# Binder design against an Erythrobacteraceae short chain dehydrogenase-like protein

The target was a short chain dehydrogenase-like proteobacteria domain-containing protein from Erythrobacteraceae.

Target sequence: MGEARHVDWECQRDLPQGALNAHTFFVSQMLPIVREAIEDAACLSLTVALPPAGSDHDGWRKSLAGDLARTYAPKRVNIAGGEPGAALDRVLDYLKDAPGVTGHYVQAHD

Starting binder: SEEEKQEKAIKEAEEILEKQEKLSIKQALKLIVRLEKILKSAGVDEKTIEEILKKVEKKVEGRRVSFHPAKPKN

Predicted complex (target, then binder):
């Protein structure tokens, strides 16, 4: 049994345009990798960082965050959105150490 | 001496890390646990430990990931 870690997983690829296409692509191509990480005994909590997207993506991002948190409780799982940079880093730092904060979609603002 | 013990542990950890490539996230987490144990056992300070463990992130295949010490549940 190793030391527990928080994992920030950043989506390094642009997702397809359109909320349905982005959701479908993420679930099929990236979510299995994220789930394998969450399931590892060394992972205490995880945040997925996604690229910025219009508000039409809020629904699937919020729903997925909730589903992951419910599935993997008591591990905390959240989703952040934003461009790489200081604003996103502040959101990631917040989510890493925020007790009881799970199942949320939090957007970084410049 | 304590400094020699720490230097040997740092060298060992870096040699192990150098041999790694194309890690999965699961493999990276396992490596982090292993390296942390080696370094802490030798008395290496936490800042230096975290600097070394940060290098594991660069070995993960095709992913940008960060691994942080988790704070206890509040």
């Amino acid at each position: 049994m190793g030391e527990a870690r928080h994992v920030d997983w950043e989506c390094q690829r642009d997702l397809p345009q359109g909320a349905l296409n982005a959701h479908t692509f993420f679930v099929s191509q990236m979510l299995p990798i994220v789930r394998e990480a969450i399931e590892d005994a060394a992972c205490l909590s995880l945040t997925v960082a996604l690229p910025p997207a219009g508000s039409d993506h809020d629904g699937w991002r919020k729903s997925l965050a909730g589903d992951l948190a419910r599935t993997y409780a008591p591990k905390r799982v959240n989703i952040a959105g934003g461009e790489p940079g200081a604003a996103l880093d502040r959101v990631l730092d917040y989510l890493k150490d925020a007790p009881g904060v799970t199942g949320h979609y939090v957007q970084a603002h410049d | 001496s304590e400094e020699e013990k720490q230097e040997k542990a740092i060298k060992e950890a870096e040699e192990i890390l150098e041999k790694q490539e194309k890690l999965s996230i699961k493999q990276a987490l396992k490596l982090i646990v292993r390296l942390e144990k080696i370094l802490k056992s030798a008395g290496v300070d936490e800042k230096t430990i975290e600097e070394i463990l940060k290098k594991v992130e660069k070995k993960v295949e095709g992913r940008r990931v960060s691994f942080h010490p988790a704070k206890p549940k509040n």

Every structure and outcome here was computed, and none was confirmed by experiment.

## The binder's strand and second helix

With R63K and H68R, predicted binding improved. On the binder's strand, Lys63 rested against target Trp9 as the arginine had. Arg68 kept the histidine's backbone pairing with target His6, but replaced a hydrogen bond to target Asp8 with salt bridges to Asp8 and Asp93. It also reached the backbone of target Leu92, so its length may have helped. This mutant became the baseline.

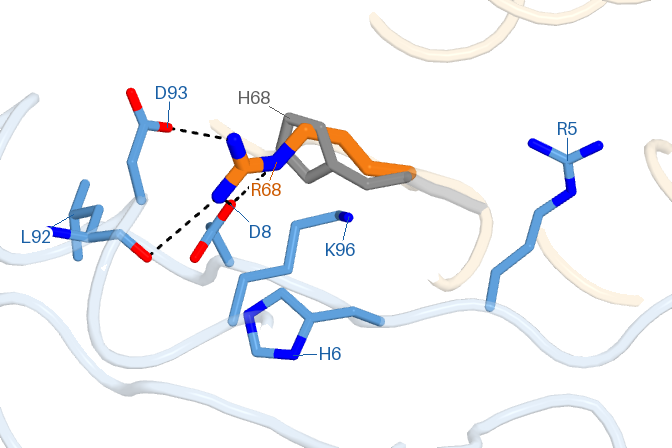
H68R near target His6, Asp8, Asp93 and Lys96, with the old side chain gray, the new one orange and target residues blue. Throughout, dashed lines are the polar contacts of just the one model drawn; the text goes by what most predictions agree on, which may be fewer bonds.

In this binder, I25W, K26Y and K63H sharply reduced predicted binding, leaving no reliable pose. In the second helix, Ile25 had fitted against target Trp9 and Ala37, and Lys26 against target Glu36, while strand residue Lys63 also touched Trp9. The new rings may have crowded that surface. The swaps were dropped.

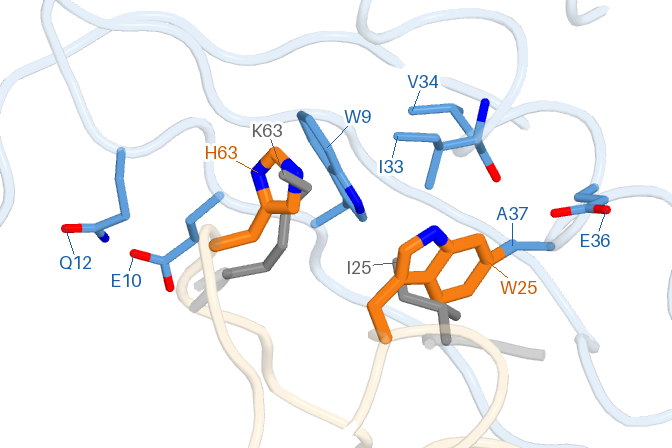
I25W and K63H near target Trp9, Glu10, Ile33 and Ala37.

For E36H, E50V and S66L, the model expected binding to fall steeply and could not place the binder with confidence. The binder's helical residues Glu36 and Glu50 had held the backbone of target Glu3 and the charge of target Arg5, respectively, and its Ser66 had hydrogen-bonded to target Asp8. Valine and leucine cannot make such side-chain bonds, a plausible cost. The baseline stood.

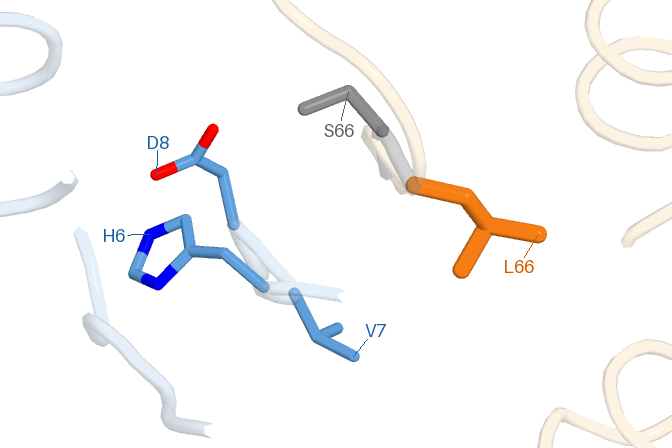
S66L laid onto the earlier pose, beside target His6, Val7 and Asp8.

With L29K and R64A in place, the target was predicted to be engaged far worse than by the baseline, in no dependable arrangement. Helix residue Leu29 had lain against target Asp40 and Ala42, and strand residue Arg64 had formed a salt bridge with target Glu10. Charging a hydrophobic contact or removing that bridge could each have hurt. Neither swap was kept.

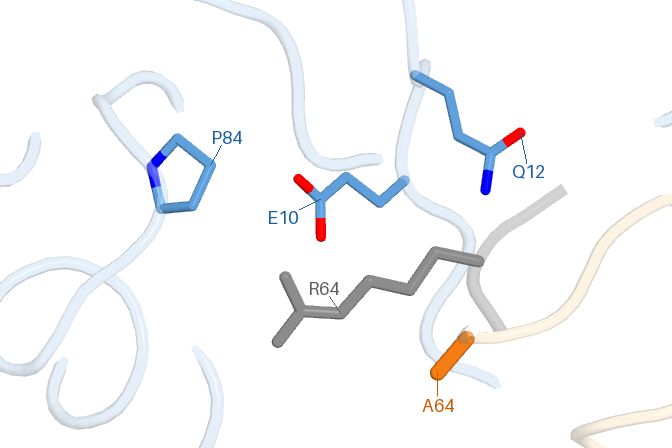
R64A laid onto the earlier pose, near target Glu10 and Gln12.

The mutant carrying S66K and R68V had weaker predicted binding than the baseline. Both strand positions kept their backbone pairing. Lys66 gave up the serine's side-chain bond to target Asp8 for salt bridges with target Glu10 and Asp89. Val68 still touched target Lys96 but lost the arginine's polar contacts, and binder Pro69 lost its backbone bond to Lys96. The new bridges apparently did not compensate, and the mutant was set aside.

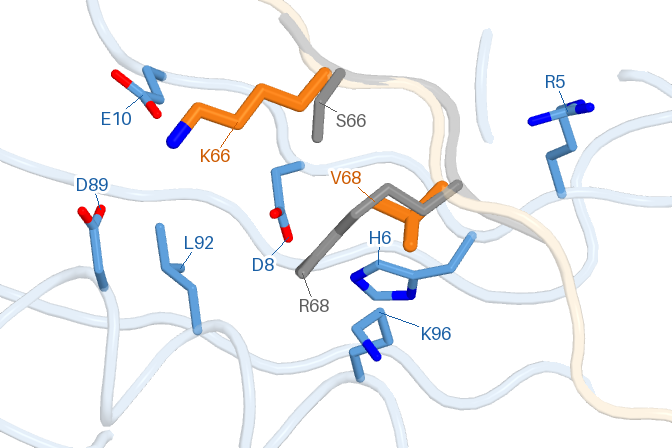
S66K and R68V near target His6, Asp8, Glu10, Asp89 and Lys96.

## The flanking loops and the helices

Together, E61P, R68M and A70L amounted to a large upgrade in predicted binding. In the loop after the strand, Ala70 had only grazed the target, whereas Leu70 paired its backbone with target Ala4 and nestled against Arg5, His6 and Leu44. Before the strand, Pro61 made a backbone bond to target Trp9, where the glutamate had made no lasting contact. Binder Lys63 left Trp9 and paired with target Glu10.

Met68 kept the contacts with target His6 and Lys96 without any salt bridge, so charge there was evidently dispensable. Firmer anchoring at both ends of the strand may explain the gain, though no swap was tested alone. All three entered the baseline.

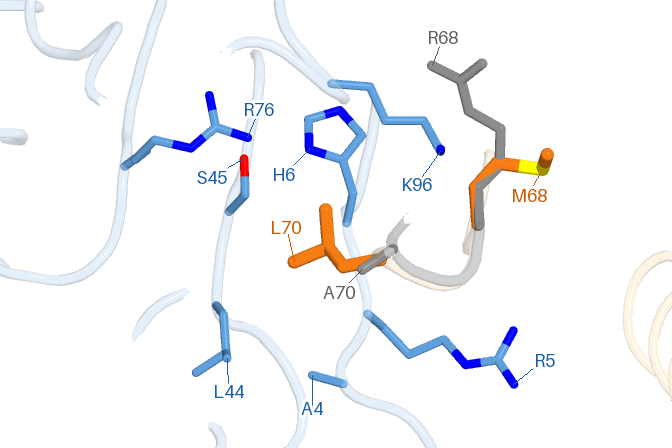
R68M and A70L near target Ala4, Arg5, His6, Leu44 and Lys96.

With E7K and V56I, modelled binding improved. These positions, in the binder's first and third helices, had no steady contact with the target before or after. A salt bridge appeared between binder Lys30 and target Asp40, but the contacts did not show how the swaps helped. Both were carried forward.

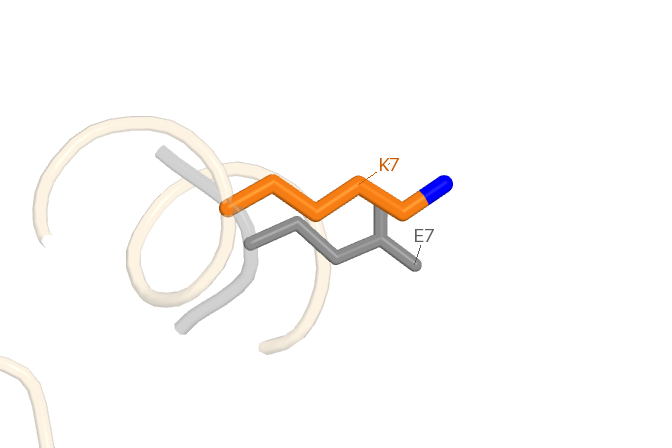
E7K, with no target residue close enough to draw.

Swapping in K40L and K63L greatly reduced predicted binding, and the pose became uncertain. Lys40, in the second helix, had formed a salt bridge with target Glu3, and Lys63 another with target Asp14. Leucine offers these acids no countercharge, which probably mattered. The baseline was unchanged.

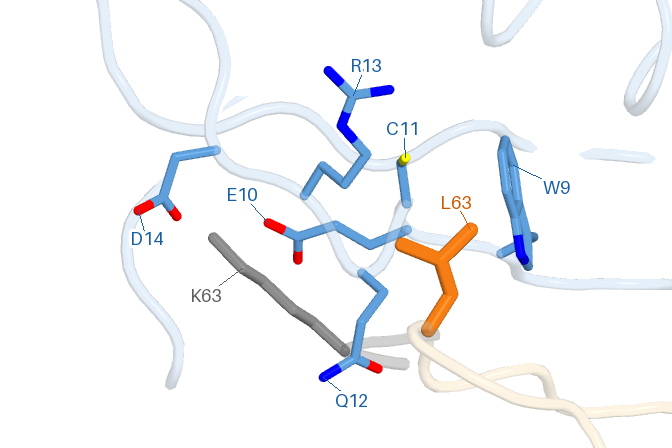
K63L laid onto the earlier pose, near target Glu10, Gln12 and Asp14.

For I25V and E36S, both in the second helix, the model expected a large fall in binding. Ile25 had spanned target Trp9, Ile33 and Ala37, but the smaller valine reached only Ala37. Ser36 hydrogen-bonded to target Glu3 and removed a like-charge pairing with it, yet forfeited the salt bridge to target Arg5. Binder Pro61 and Lys63 also lost backbone bonds to the target. Both side chains seemed too short, and the mutant was discarded.

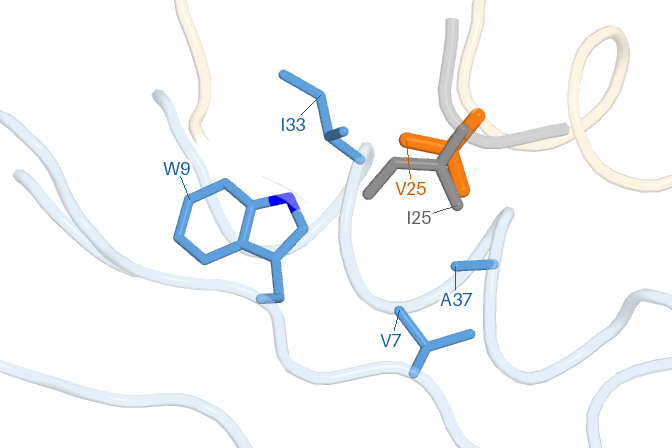
I25V near target Val7, Trp9, Ile33 and Ala37.

With L29M, I32K and L70M in place, predicted engagement was far poorer than the baseline's, and no trustworthy pose emerged. The binder's original Leu29, Ile32 and Leu70 had all pressed against target Arg5. Lys32 would bring a positive charge near that arginine, and flexible methionines may have fitted less snugly. None was retained.

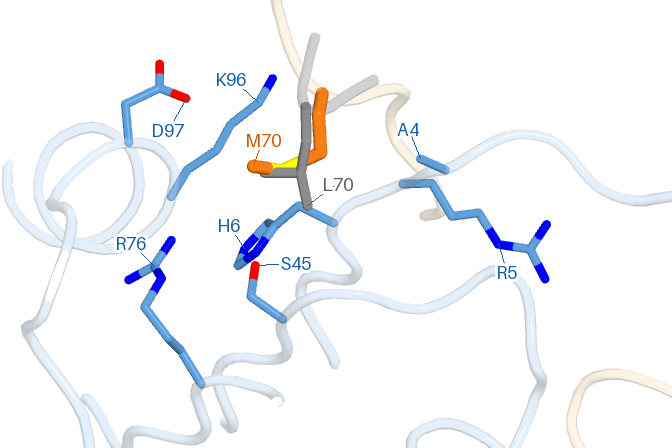
L70M near target Ala4, Arg5 and His6.

## The strand's edges and the surface around target Arg5

The K63S and V65L mutant was predicted to bind much more weakly than the baseline, without a settled pose. Lys63 had lain along target Glu10 and Gln12 and bridged to Asp14, which serine is probably too short to reach. Binder Val65 had only brushed target Asp8 and Trp9, but its branched shape favors a strand more than leucine's does. Both swaps were rejected.

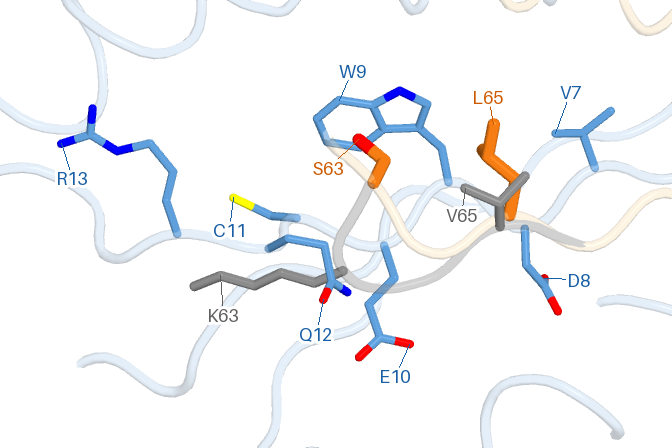
K63S and V65L near target Asp8, Trp9, Glu10 and Gln12.

The loop swaps G62A and P72D were an upgrade to predicted binding. Ala62 lost the glycine's backbone bond to target Gln12 and only skimmed the surface, while position 72 had no lasting contact in either form. Along the strand, binder Lys63, Val65 and Ser66 gained contacts with target Cys11, Trp9 and Asp8, respectively, although Pro61 lost its bond to Trp9. The benefit may therefore have been indirect, through a better seated strand. This mutant became the baseline.

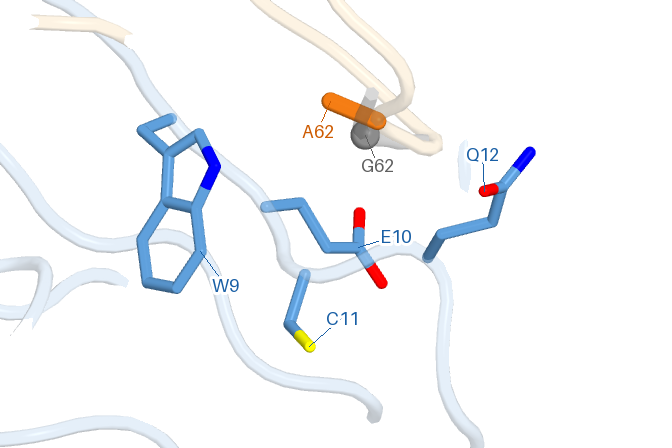
G62A near target Trp9, Glu10, Cys11 and Gln12.

With E50D and F67H, computed binding weakened drastically, and the binder's placement was doubtful. Glu50 had reached from the third helix to form a salt bridge with target Arg5, and strand residue Phe67 had covered target Val7. Aspartate is shorter and histidine more polar, so either contact could have suffered. The baseline stood.

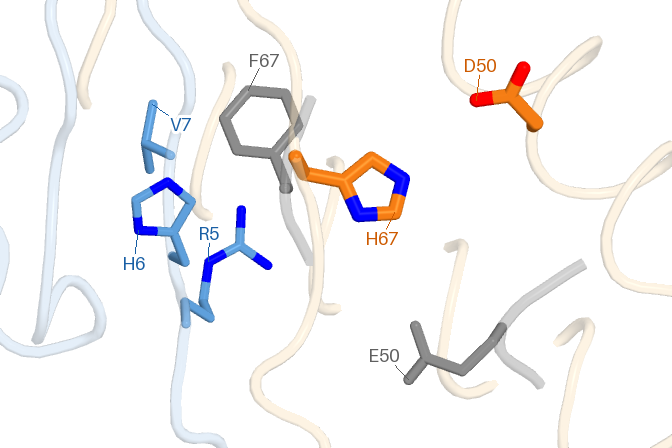
E50D and F67H near target Arg5, His6 and Val7.

In the binder's loops, A62V and K73G strongly reduced predicted binding. Val62 sat more firmly against target Trp9 than alanine had, but binder Val65 lost its contact there. Gly73 gave up only a glancing touch on target Pro99, yet neighboring Asn74 lost its hold on target Leu44. Valine may have displaced a useful contact, or glycine may have loosened the tail. Neither was kept.

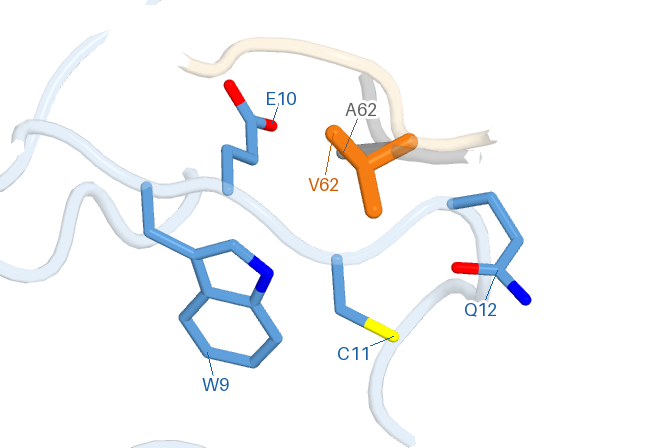
A62V near target Trp9, Glu10 and Gln12.

For the strand swaps F67A and P69W, the model expected binding to drop sharply and found no convincing pose. Alanine would remove most of Phe67's cover over target Val7. Tryptophan would add bulk and flexibility in the backbone where Pro69 had fitted against target Glu3 and Arg5. Either might have unseated the strand, and both were dropped.

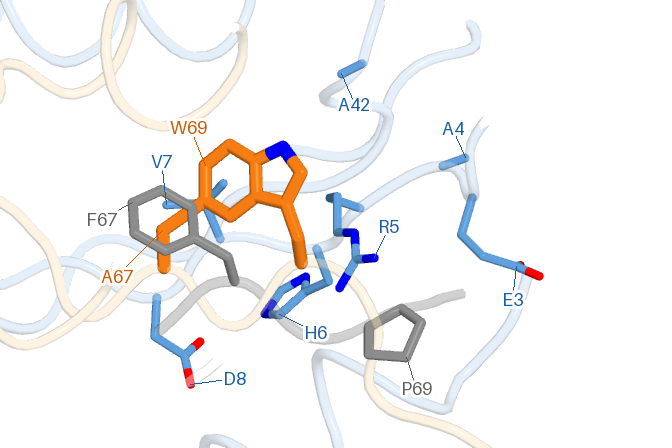
F67A and P69W laid onto the earlier pose, near target Glu3, Arg5 and Val7.

With the helix swaps K26M, E50D and L53Y in place, the target was predicted to be held less well than by the baseline. Met26 still lay against target Glu36, and Tyr53, like the leucine, hardly met target Arg5. The clearest change was that Asp50 lost the salt bridge to Arg5, suggesting that the right charge was not enough without glutamate's reach. The mutant was not adopted.

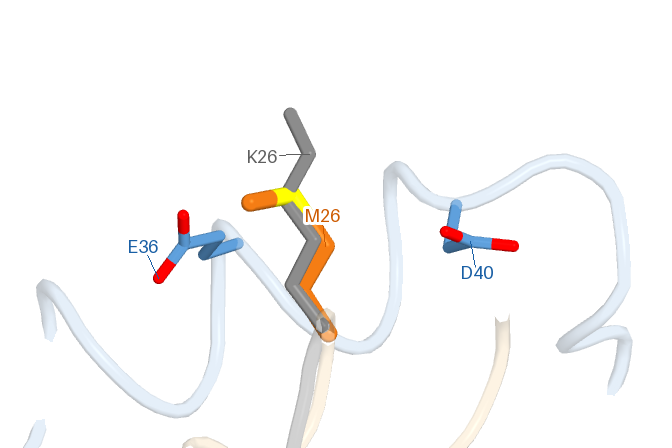
K26M near target Glu36 and Asp40.

The E50Q and F67L mutant also had weaker predicted binding than the baseline. Leu67 preserved the phenylalanine's backbone bond to target Arg5 and its contact with Val7. Gln50 had glutamate's length without its charge, and made only faint contact with Arg5. The missing salt bridge was a likely cost, though binder Glu36 and Val65 also lost contacts. The baseline was retained.

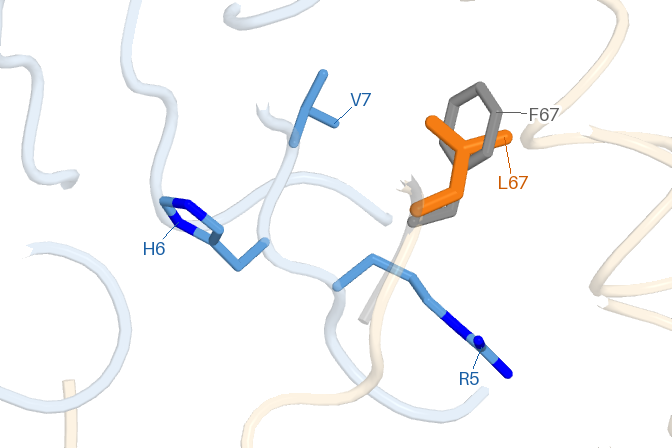
F67L near target Arg5, His6 and Val7.

## What this target wants from a binder

The best design was the baseline established by G62A and P72D, with a confidently modelled interface and far better predicted binding than the start. In all, it carried E7K, V56I, E61P, G62A, R63K, H68M, A70L and P72D.

Final binder: SEEEKQKKAIKEAEEILEKQEKLSIKQALKLIVRLEKILKSAGVDEKTIEEILKKIEKKVPAKRVSFMPLKDKN

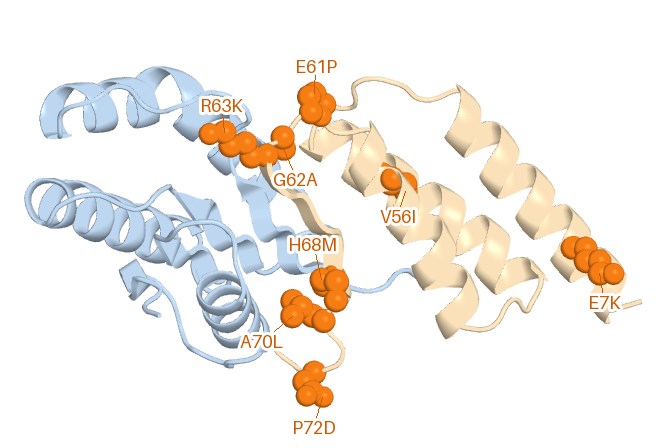
The final complex, with the target pale blue, the binder pale orange and side chains that differ from the start as orange spheres.

Because swaps always came in groups, preferences at single positions remain inferences. The predictions favored binder residues 63 to 70 pairing backbone to backbone with target Ala4, His6, Asp8 and Glu10. Along that stretch they favored Lys63 reaching target Asp14, Arg64 near target Asp89, and a small polar Ser66 for target Asp8. Hydrophobic Val65, Phe67, Met68 and Leu70 covered target Trp9, Val7, Lys96 and Leu44, respectively. Beyond them, binder Asn74 hydrogen-bonded to target Leu44 and Arg76.

From the binder's helices, the predictions favored Ile25 against target Trp9 and Ala37, and Lys40 opposite target Glu3. Target Arg5 was best served by hydrophobic Leu29 and Ile32 alongside full-length glutamates at binder positions 36 and 50.

The predictions disfavored mutants that shortened or neutralized those glutamates, replaced Lys63 with an uncharged residue, resized Ile25, put lysine at 29 or 32, or made position 67 small or polar. A new salt bridge was no guarantee of better predicted binding, and the largest gain came as backbone pairing and hydrophobic contact were extended.